# Recognition of a Providencia helix-turn-helix protein by a minibinder

The target was a DNA-binding helix-turn-helix protein from Providencia rustigianii.

Target sequence: MIFSEAIQTANHLIHLIPILGKNHSRRDYEDAIKLVEYLVEYDPDNPLVEILCEKIDHYEDNAPEFADFNRKLKQCDDAVAVLRTLMDQYNLNTTDFANEIGSRSYVSRILNGERNLSLEHMKKLAERFKLPVTIFIK

Starting minibinder: MSREAKQILFRIRRVLRLSDRVFFRAEERPDEGGDDDRLREFLERLLELLKYLSQLRRLAIEERSDDREIFDAIEEAVAALQRYIRELRRRR

Predicted structure:
């Protein structure tokens, strides 16, 4: 491979699609979304789709206009979200966690936000489902 | 539609589009000797996307969004990810 030609081509691509570079405006972000939508419809196998989605995610995670939204999203309880996900994936209900959490009513209170999952609950759930405990904590 | 509702909808729709692409790529790649570590990492990635959708659903409820489009999009994305996970587990 000729490295100088590959670098020159990449720099040209960054000129056309600025979100791929280091400094991105809101316009560059909005254009990246439009490009992803076009690629998914007309060229879904294009390798830019995943790359652009990662750049879009990075912009959304770090741009000041999303700071309040991101703070609110982080305030959502990660542990309860994982528990709901496991229930949906394994078709489980509140009666199926006696060994890890406790009674049906206690599990229901955790799901409703009236009680918190403890670290011991998270460890037992992680062991049962063969997941890292960090998925509950983030 | 409020600013928060638009942000939620944009992220839900991107999850759905990415999951379709990731799933079709996994179907087209040959399984070169039963690489359980690669399959496990893919399943864990899909579970992280489901966790993210649950958080987005929660935020939409807290913002008291009346926009049925948001909740329909969440349900569509959840159903798609669950189908992909079930299919991948069946192949193990």
């Amino acid at each position: 491979m000729i490295f100088s030609e590959a670098i020159q081509t990449a720099n040209h691509l960054i000129h056309l699609i600025p979100i791929l570079g280091k400094n991105h405006s809101r316009r560059d972000y909005e254009d990246a979304i439009k490009l992803v939508e076009y690629l998914v419809e007309y060229d879904p196998d294009n390798p830019l789709v995943e790359i652009l989605c990662e750049k879009i995610d990075h912009y959304e995670d770090n741009a000041p206009e999303f700071a309040d939204f991101n703070r609110k999203l982080k305030q959502c309880d990660d542990a309860v979200a994982v528990l709901r996900t496991l229930m949906d994936q394994y078709n489980l209900n509140t009666t199926d966690f006696a060994n890890e959490i406790g009674s049906r009513s206690y599990v229901s209170r955790i799901l409703n936000g009236e009680r918190n999952l403890s670290l011991e609950h998270m460890k037992k759930l992680a062991e049962r489902f063969k997941l890292p405990v960090t998925i509950f904590i983030k | 539609m409020s600013r928060e509702a638009k942000q939620i909808l944009f992220r839900i729709r991107r999850v759905l589009r990415l999951s379709d692409r990731v799933f079709f790529r996994a179907e087209e790649r040959p399984d070169e000797g039963g690489d359980d570590d690669r399959l496990r990492e893919f399943l864990e990635r899909l579970l992280e996307l489901l966790k993210y959708l649950s958080q987005l659903r929660r935020l939409a409820i807290e913002e008291r969004s009346d926009d049925r489009e948001i909740f329909d999009a969440i349900e569509e994305a959840v159903a798609a990810l669950q189908r992909y996970i079930r299919e991948l587990r069946r192949r193990r």

All structures and binding outcomes described here were computed, not measured.

## 1. Arg14Val/Arg89Gln

The starting design served as the template, the best design so far. Its Arg14, in helix 1, formed salt bridges with target Asp57 and Glu60, while its Arg89, in helix 4, hydrogen-bonded to target Tyr90. Put simply, the variant was predicted to stick about as tightly as before, and the template stayed. Gln89 kept the hydrogen bond and Val14 met target Val36. Binder Arg11 now paired with target Asp57, perhaps compensating for the missing arginine.

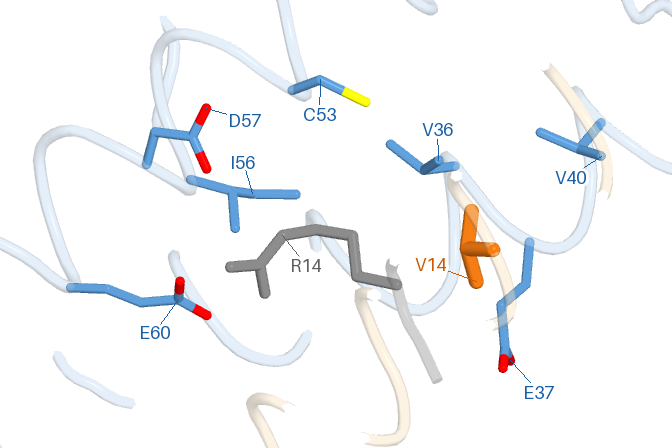
Arg14Val near target Val36, Asp57 and Glu60, with the old side chain gray, the new one orange and target residues blue. These views use one predicted model apiece and draw its polar contacts as dashes; the text goes by what most predictions agree on, which may be fewer bonds.

## 2. Arg11Trp/Glu44Thr

Binder Arg11, in helix 1, lay against target Phe69, paired with Glu60 and hydrogen-bonded to Asn70. Binder Glu44, in helix 3, only grazed target Pro132. In this variant, the predicted hold was weaker. No reliable arrangement of the complex emerged. The bulky indole may have fitted poorly, but the edits were not separated.

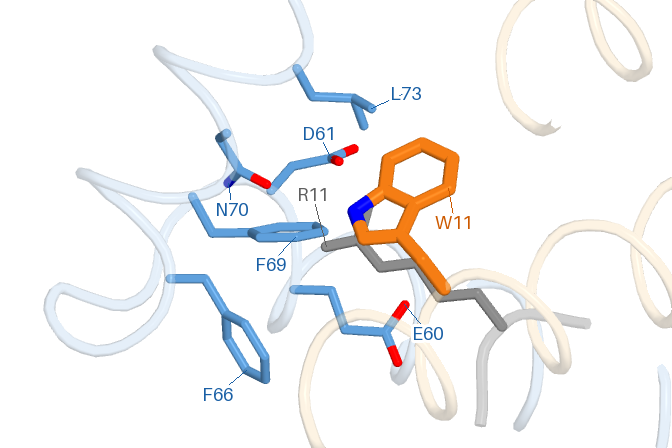
Arg11Trp with target Glu60, Phe69 and Asn70.

## 3. Gln55Glu

Binder Gln55, in helix 3, touched target Cys76 and hydrogen-bonded to Asp78. Once glutamate replaced it, predicted affinity was far lower. The binder could not be placed with confidence. The edit removed a hydrogen-bond donor and probably set one carboxylate against another.

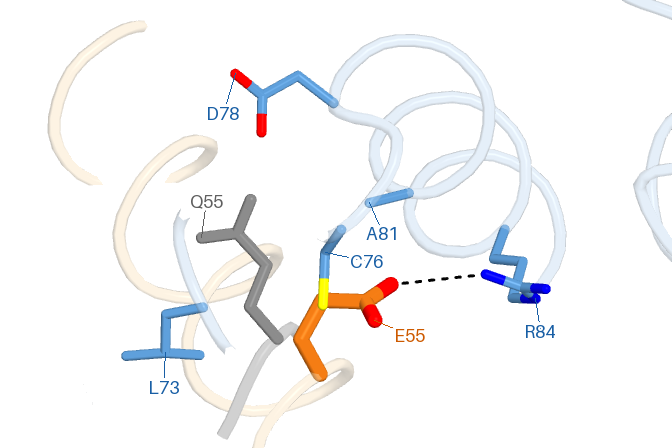
Gln55Glu with target Cys76 and Asp78.

## 4. Arg14Ile

Besides its salt bridges, binder Arg14 contacted target Cys53 and Ile56. In this binder, isoleucine reduced predicted binding, leaving no dependable model of the complex. Lost charge pairing is an incomplete explanation, since valine had been tolerated alongside Arg89Gln; the contacts did not explain the difference.

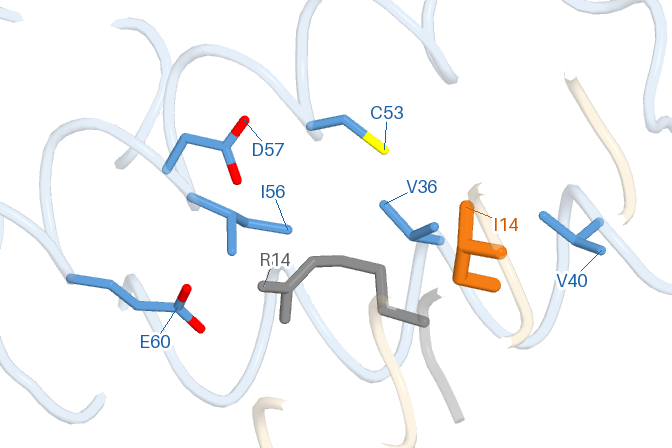
Arg14Ile with target Cys53, Ile56, Asp57 and Glu60.

## 5. Arg11Ser

This edit shortened the binder side chain that had reached target Glu60, Phe69 and Asn70. The predicted consequence for complex formation was essentially nil, and the template stayed. Ser11 merely brushed target Phe69. The arginine's contacts seemed dispensable, perhaps because binder Arg14 also served the acidic patch.

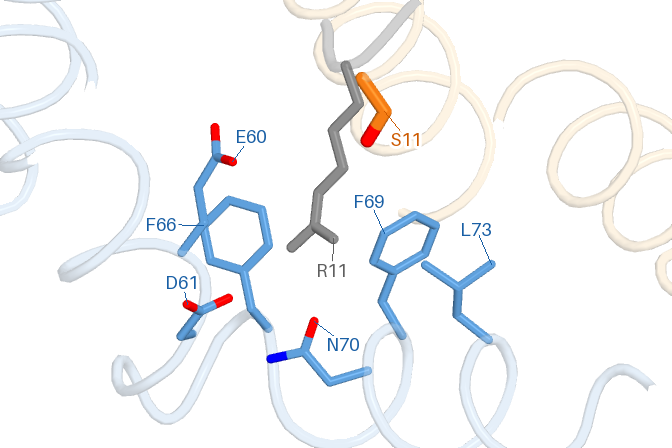
Arg11Ser with target Glu60, Phe69 and Asn70.

## 6. Arg11Val

Valine replaced the same binder arginine beside target Glu60 and Phe69. Put simply, the binder was expected to stick less tightly. Its placement was uncertain. Since serine had been tolerated, valine's branched, nonpolar shape was a likelier cause than lost charge.

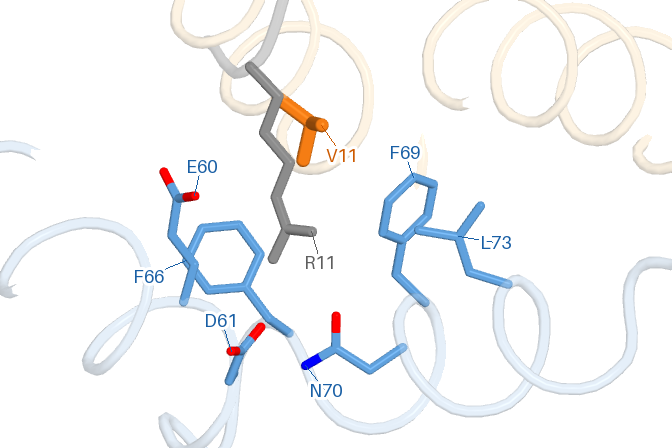
Arg11Val with target Glu60, Phe69 and Asn70.

## 7. Arg17Tyr/Arg58Glu

Binder Arg17, in helix 1, rested on target Val40. Binder Arg58, in helix 3, touched target Cys76 but lay near the like-charged Arg84. In this variant, the predicted hold was far stronger, and it became the template. Tyr17 covered target Val36 and Val40, while Glu58 formed a salt bridge with target Arg84. An aromatic ring plausibly suited the nonpolar patch, and the charge reversal turned repulsion into attraction, though neither edit's share was isolated.

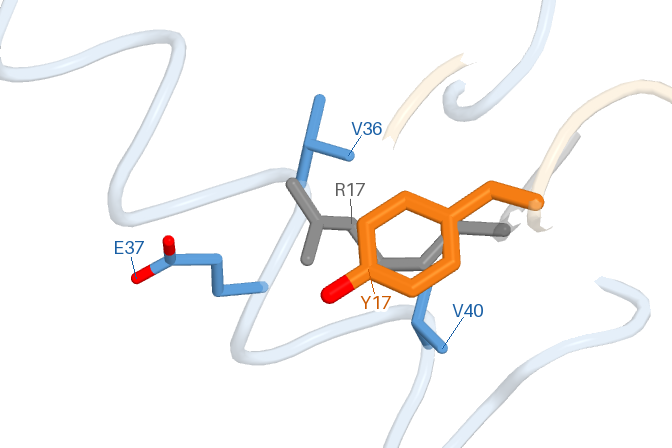
Arg17Tyr with target Val36, Glu37 and Val40.

## 8. Glu58Arg/Leu59Arg

Binder Glu58 paired with target Arg84, and neighboring Leu59 nestled against target Phe69, Lys72 and Leu73. Once both were arginine, predicted affinity was lower. Arg58 again faced a like charge, Arg59 found no lasting partner, and binder Glu63 lost its salt bridge to target Lys72. Both charge matching and nonpolar packing apparently suffered.

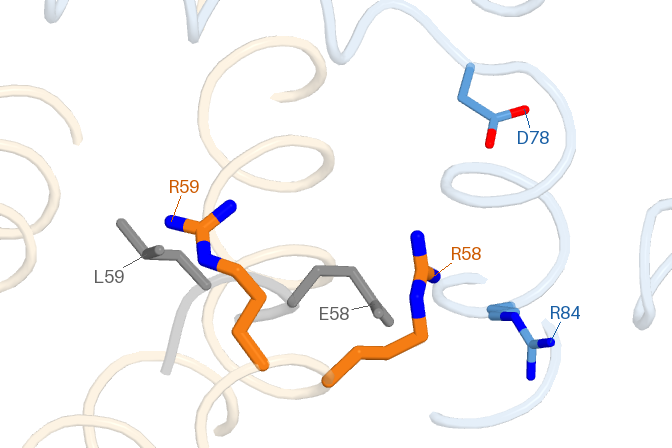
Glu58Arg/Leu59Arg with target Asp78 and Arg84, the old binder superimposed on the new pose.

## 9. Gln7Ile

Binder Gln7, in helix 1, hydrogen-bonded to target Glu60 and lay against Phe66 and Phe69. In this binder, isoleucine reduced predicted binding. Ile7 still met both rings but could not hydrogen-bond. That loss may have mattered, as may branching close to the helix backbone.

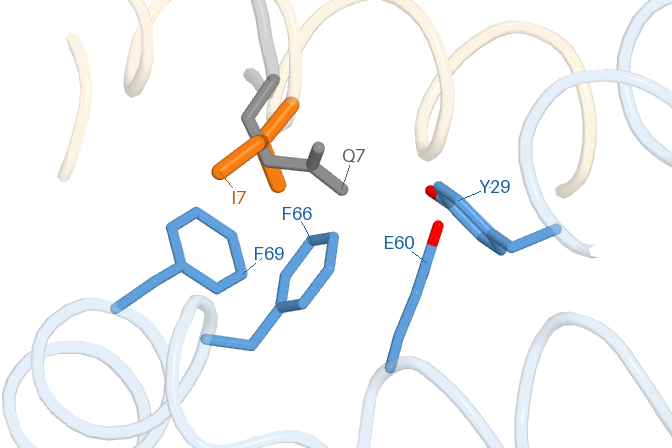
Gln7Ile with target Tyr29, Glu60, Phe66 and Phe69.

## 10. Ile8Lys/Gln55Glu

Binder Ile8, in helix 1, touched target Phe69, while binder Gln55 contacted target Cys76, Asp78 and Ala81. The predicted consequence for complex formation was a large loss. The binder shifted, with Lys8 against target Phe66 and Phe69, and Glu55 against target Phe69, Lys72 and Leu73. Its departure from target Asp78 fitted the repulsion inferred in variant 3, although Lys8 may also have contributed.

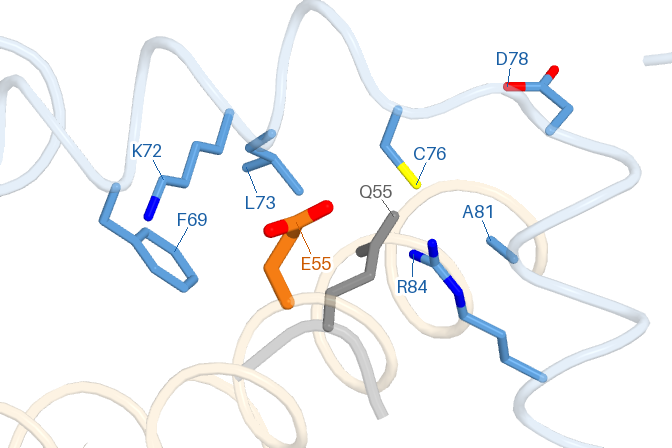
Gln55Glu with target Phe69, Lys72, Leu73 and Asp78.

## 11. Lys51Gln/Glu62Asp

In helix 3, binder Lys51 touched target Ala81 and Val82 and hydrogen-bonded to the backbone of Ile135 and Lys138. Binder Glu62 had no regular partner. Put simply, the variant was predicted to stick much as before, and the template stayed. Gln51 kept target Val82 and hydrogen-bonded to Asp77, while Asp62 grazed target Cys76. New contacts may have offset the losses, which included binder Glu58's salt bridge.

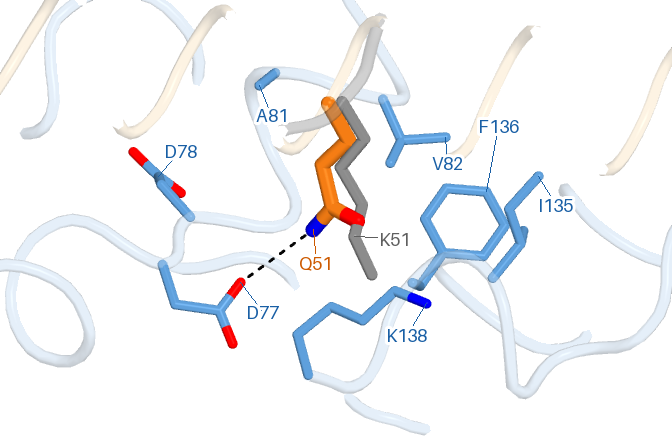
Lys51Gln with target Asp77, Val82, Ile135 and Lys138.

## 12. Leu47Val

Binder Leu47, in helix 3, made only glancing contact with target Thr85, Gln89 and Leu131. In the Leu47Val variant, the predicted hold was far stronger, and it became the template. Val47 settled against target Pro132 and Ile135, and binder Leu50 also reached Ile135. The shorter side chain probably let the helix sit more snugly against the target's nonpolar C-terminal segment.

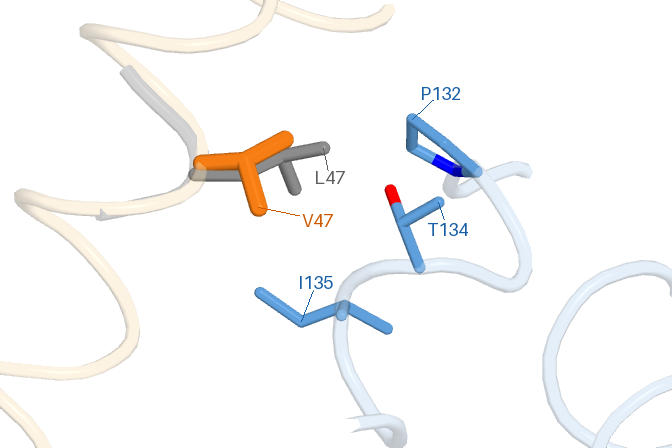
Leu47Val with target Pro132, Thr134 and Ile135, the old binder superimposed on the new pose.

## 13. Arg11Tyr/Leu56Met

Binder Arg11 paired with target Glu60 and touched Phe69. Binder Leu56, in helix 3, contacted target Phe69 and Leu73. Once both edits were present, predicted affinity was far lower. No trustworthy pose was found. Altering two neighbors of target Phe69 may have spoiled the packing around it, with either edit possibly responsible.

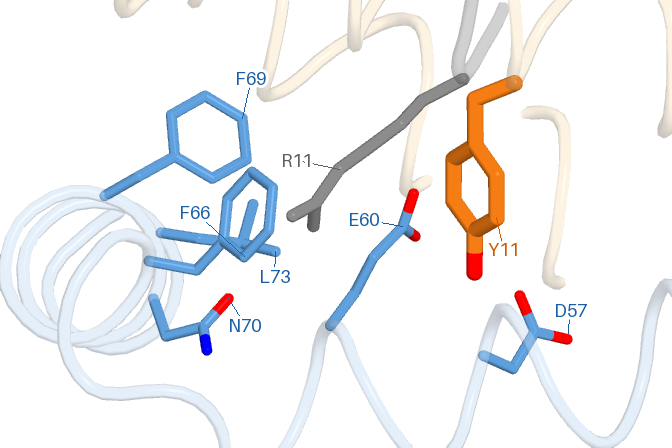
Arg11Tyr with target Glu60, Phe69 and Leu73.

## 14. Gln7Leu/Gln82Ile

Binder Gln7 hydrogen-bonded to target Tyr29 and Glu60, and binder Gln82, in helix 4, to target Tyr90. In this binder, the pair sharply reduced predicted binding. The pose moved: Leu7 touched target Glu60, Phe66 and Phe69, Ile82 met target Gln89, and binder Val47 left target Pro132. Removing polar anchors at separate sites may have let the binder slide.

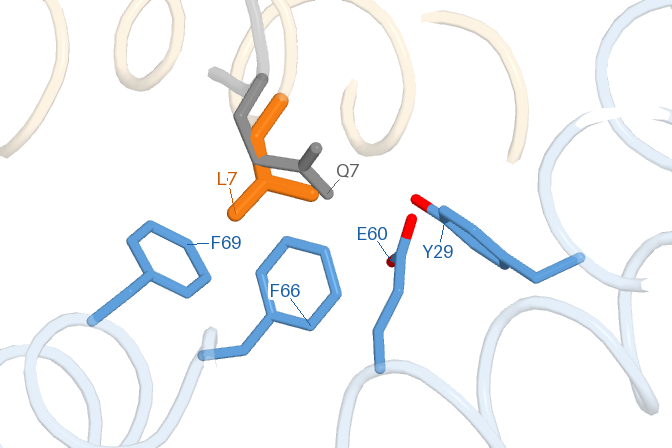
Gln7Leu with target Tyr29, Glu60, Phe66 and Phe69.

## 15. Val15Arg

Binder Val15, in helix 1, had no consistent contact with the target. The predicted consequence of arginine here was a large loss of binding. Arg15 formed a salt bridge with target Asp57, but the binder shifted, its Glu4 losing target Lys72 and its Gln7 losing target Glu60 and Phe69. The new ion pair apparently came at the expense of the established fit.

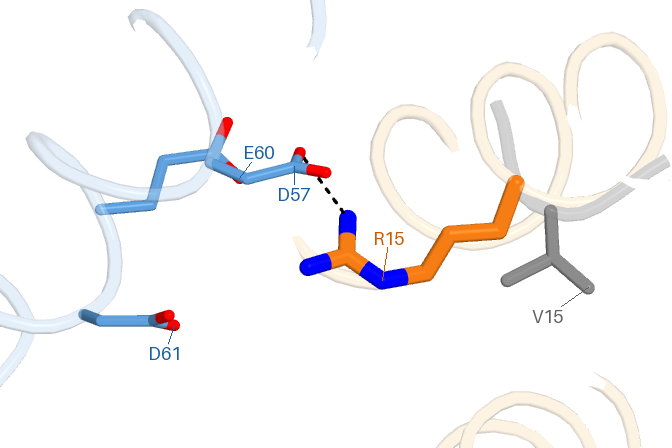
Val15Arg with target Asp57, Glu60 and Asp61.

## 16. Gly34Ala/Gln55Arg

Binder Gly34, in helix 2, made no sustained target contact, while binder Gln55 hydrogen-bonded to target Asp78. Put simply, the variant was predicted to stick more tightly, and it became the template. Arg55 formed a salt bridge with target Asp78 and lay along Leu73 and Cys76, a plausible benefit given glutamate's poor showing there. Ala34 remained outside the interface, but a contribution through helix stability could not be excluded.

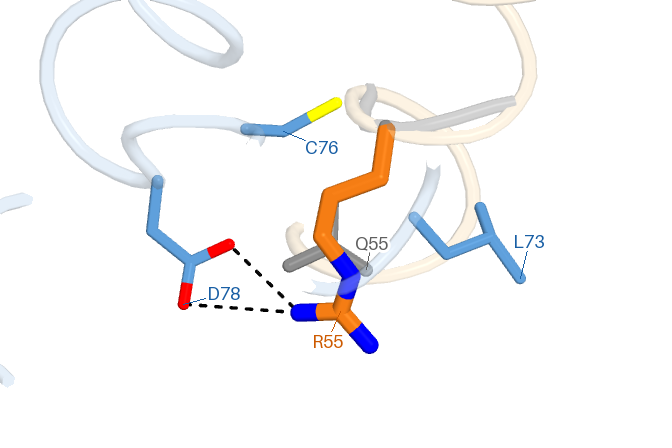
Gln55Arg with target Leu73, Cys76 and Asp78.

## 17. Gln7Leu/Leu39Thr

Binder Gln7 still hydrogen-bonded to target Tyr29 and Glu60, whereas binder Leu39, in helix 3, had no stable partner on the target. In this variant, the predicted hold was about unchanged, and the template stayed. Leu7 touched target Glu60, Phe66 and Phe69, and Thr39 remained unengaged. Position 7's hydrogen bonds thus seemed dispensable, pointing toward isoleucine's shape in variant 9 and Gln82Ile in variant 14, although the templates differed.

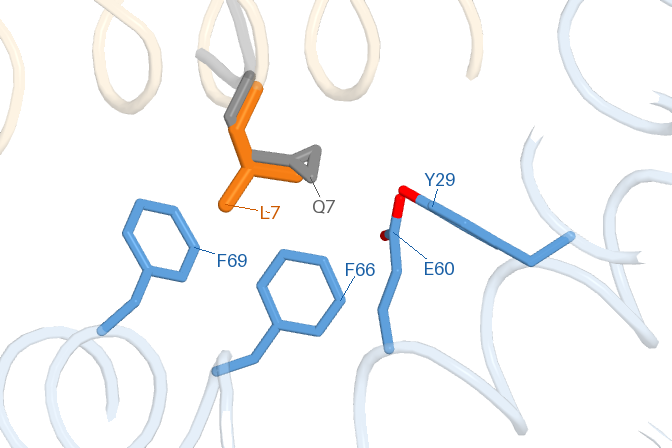
Gln7Leu with target Tyr29, Glu60, Phe66 and Phe69.

## 18. Phe10Tyr/Glu58Lys

Binder Phe10, in helix 1, rested on target Ile33. Binder Glu58 touched target Cys76 and Ala81 and paired with Arg84. Once both edits were in the sequence, predicted affinity was lower. Tyr10 kept target Ile33, but Lys58 retained only target Cys76, and the binder moved, drawing its Tyr17 away from target Pro44 and Val49. Positive charge near target Arg84 was again suspect, though the added hydroxyl was not tested alone.

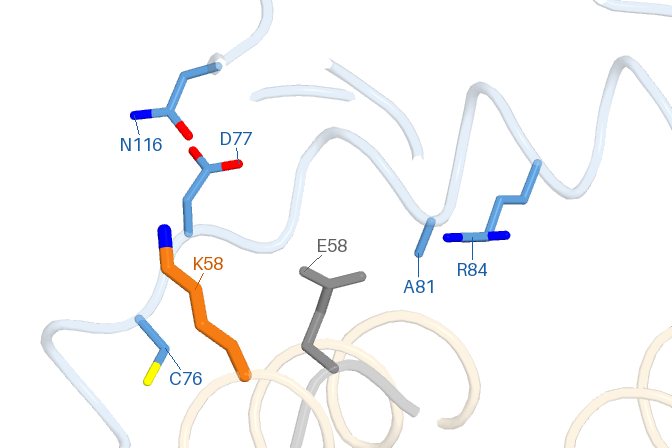
Glu58Lys with target Cys76, Ala81 and Arg84.

## 19. Arg11Tyr/Arg21Leu

In helix 1, binder Arg11 paired with target Glu60, while binder Arg21 paired with target Asp45 and touched Glu50. In this binder, the two edits reduced predicted binding. Tyr11 hydrogen-bonded to target Glu60 and kept Phe69, and Leu21 still touched target Glu50, but both salt bridges were gone. A nonpolar residue among acids, a bulky ring at position 11, or both may have been costly.

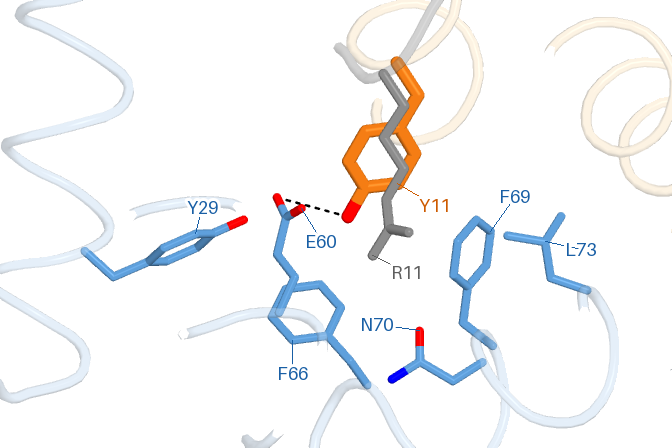
Arg11Tyr with target Glu60, Phe66 and Phe69.

## What the predictions favor

The best design was variant 16, carrying Arg17Tyr/Gly34Ala/Leu47Val/Gln55Arg/Arg58Glu. It was predicted to bind far better than the starting design, through a confidently modelled interface.

Final minibinder: MSREAKQILFRIRRVLYLSDRVFFRAEERPDEGADDDRLREFLERLVELLKYLSRLRELAIEERSDDREIFDAIEEAVAALQRYIRELRRRR

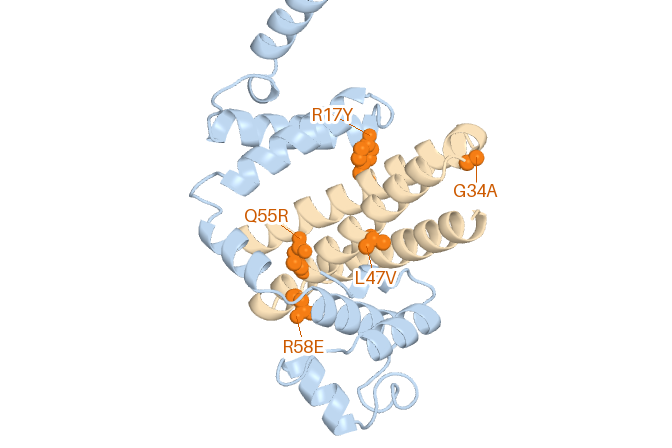
The final complex, with the target pale blue, the binder pale orange and side chains that differ from the start as orange spheres.

On binder helix 3, the predictions favored a compact valine at 47 against target Pro132 and Ile135, an outcome isolated by a single edit. Paired edits supported a positive residue at 55 for target Asp78 and a negative one at 58 for target Arg84. Leucines at 56 and 59 covered the region around target Phe69.

On binder helix 1, the favored design placed an aromatic ring at 17 over target Val40, Pro44 and Val49, with arginines at 11, 14 and 21 facing acidic residues. Serine was tolerated at 11, as was leucine in place of Gln7 beside the target's phenylalanines. On helix 4, polar Gln82 hydrogen-bonded to target Tyr90 and appeared worth keeping.

The predictions argued against glutamate at binder position 55, isoleucine at 7 or 14, valine at 11 and arginine at 15. On the less direct evidence of paired edits, they also disfavored positive charge at 58 or 59 and large aromatic rings at 11. Above all, they favored matched charges and close packing that preserved the binder's overall pose.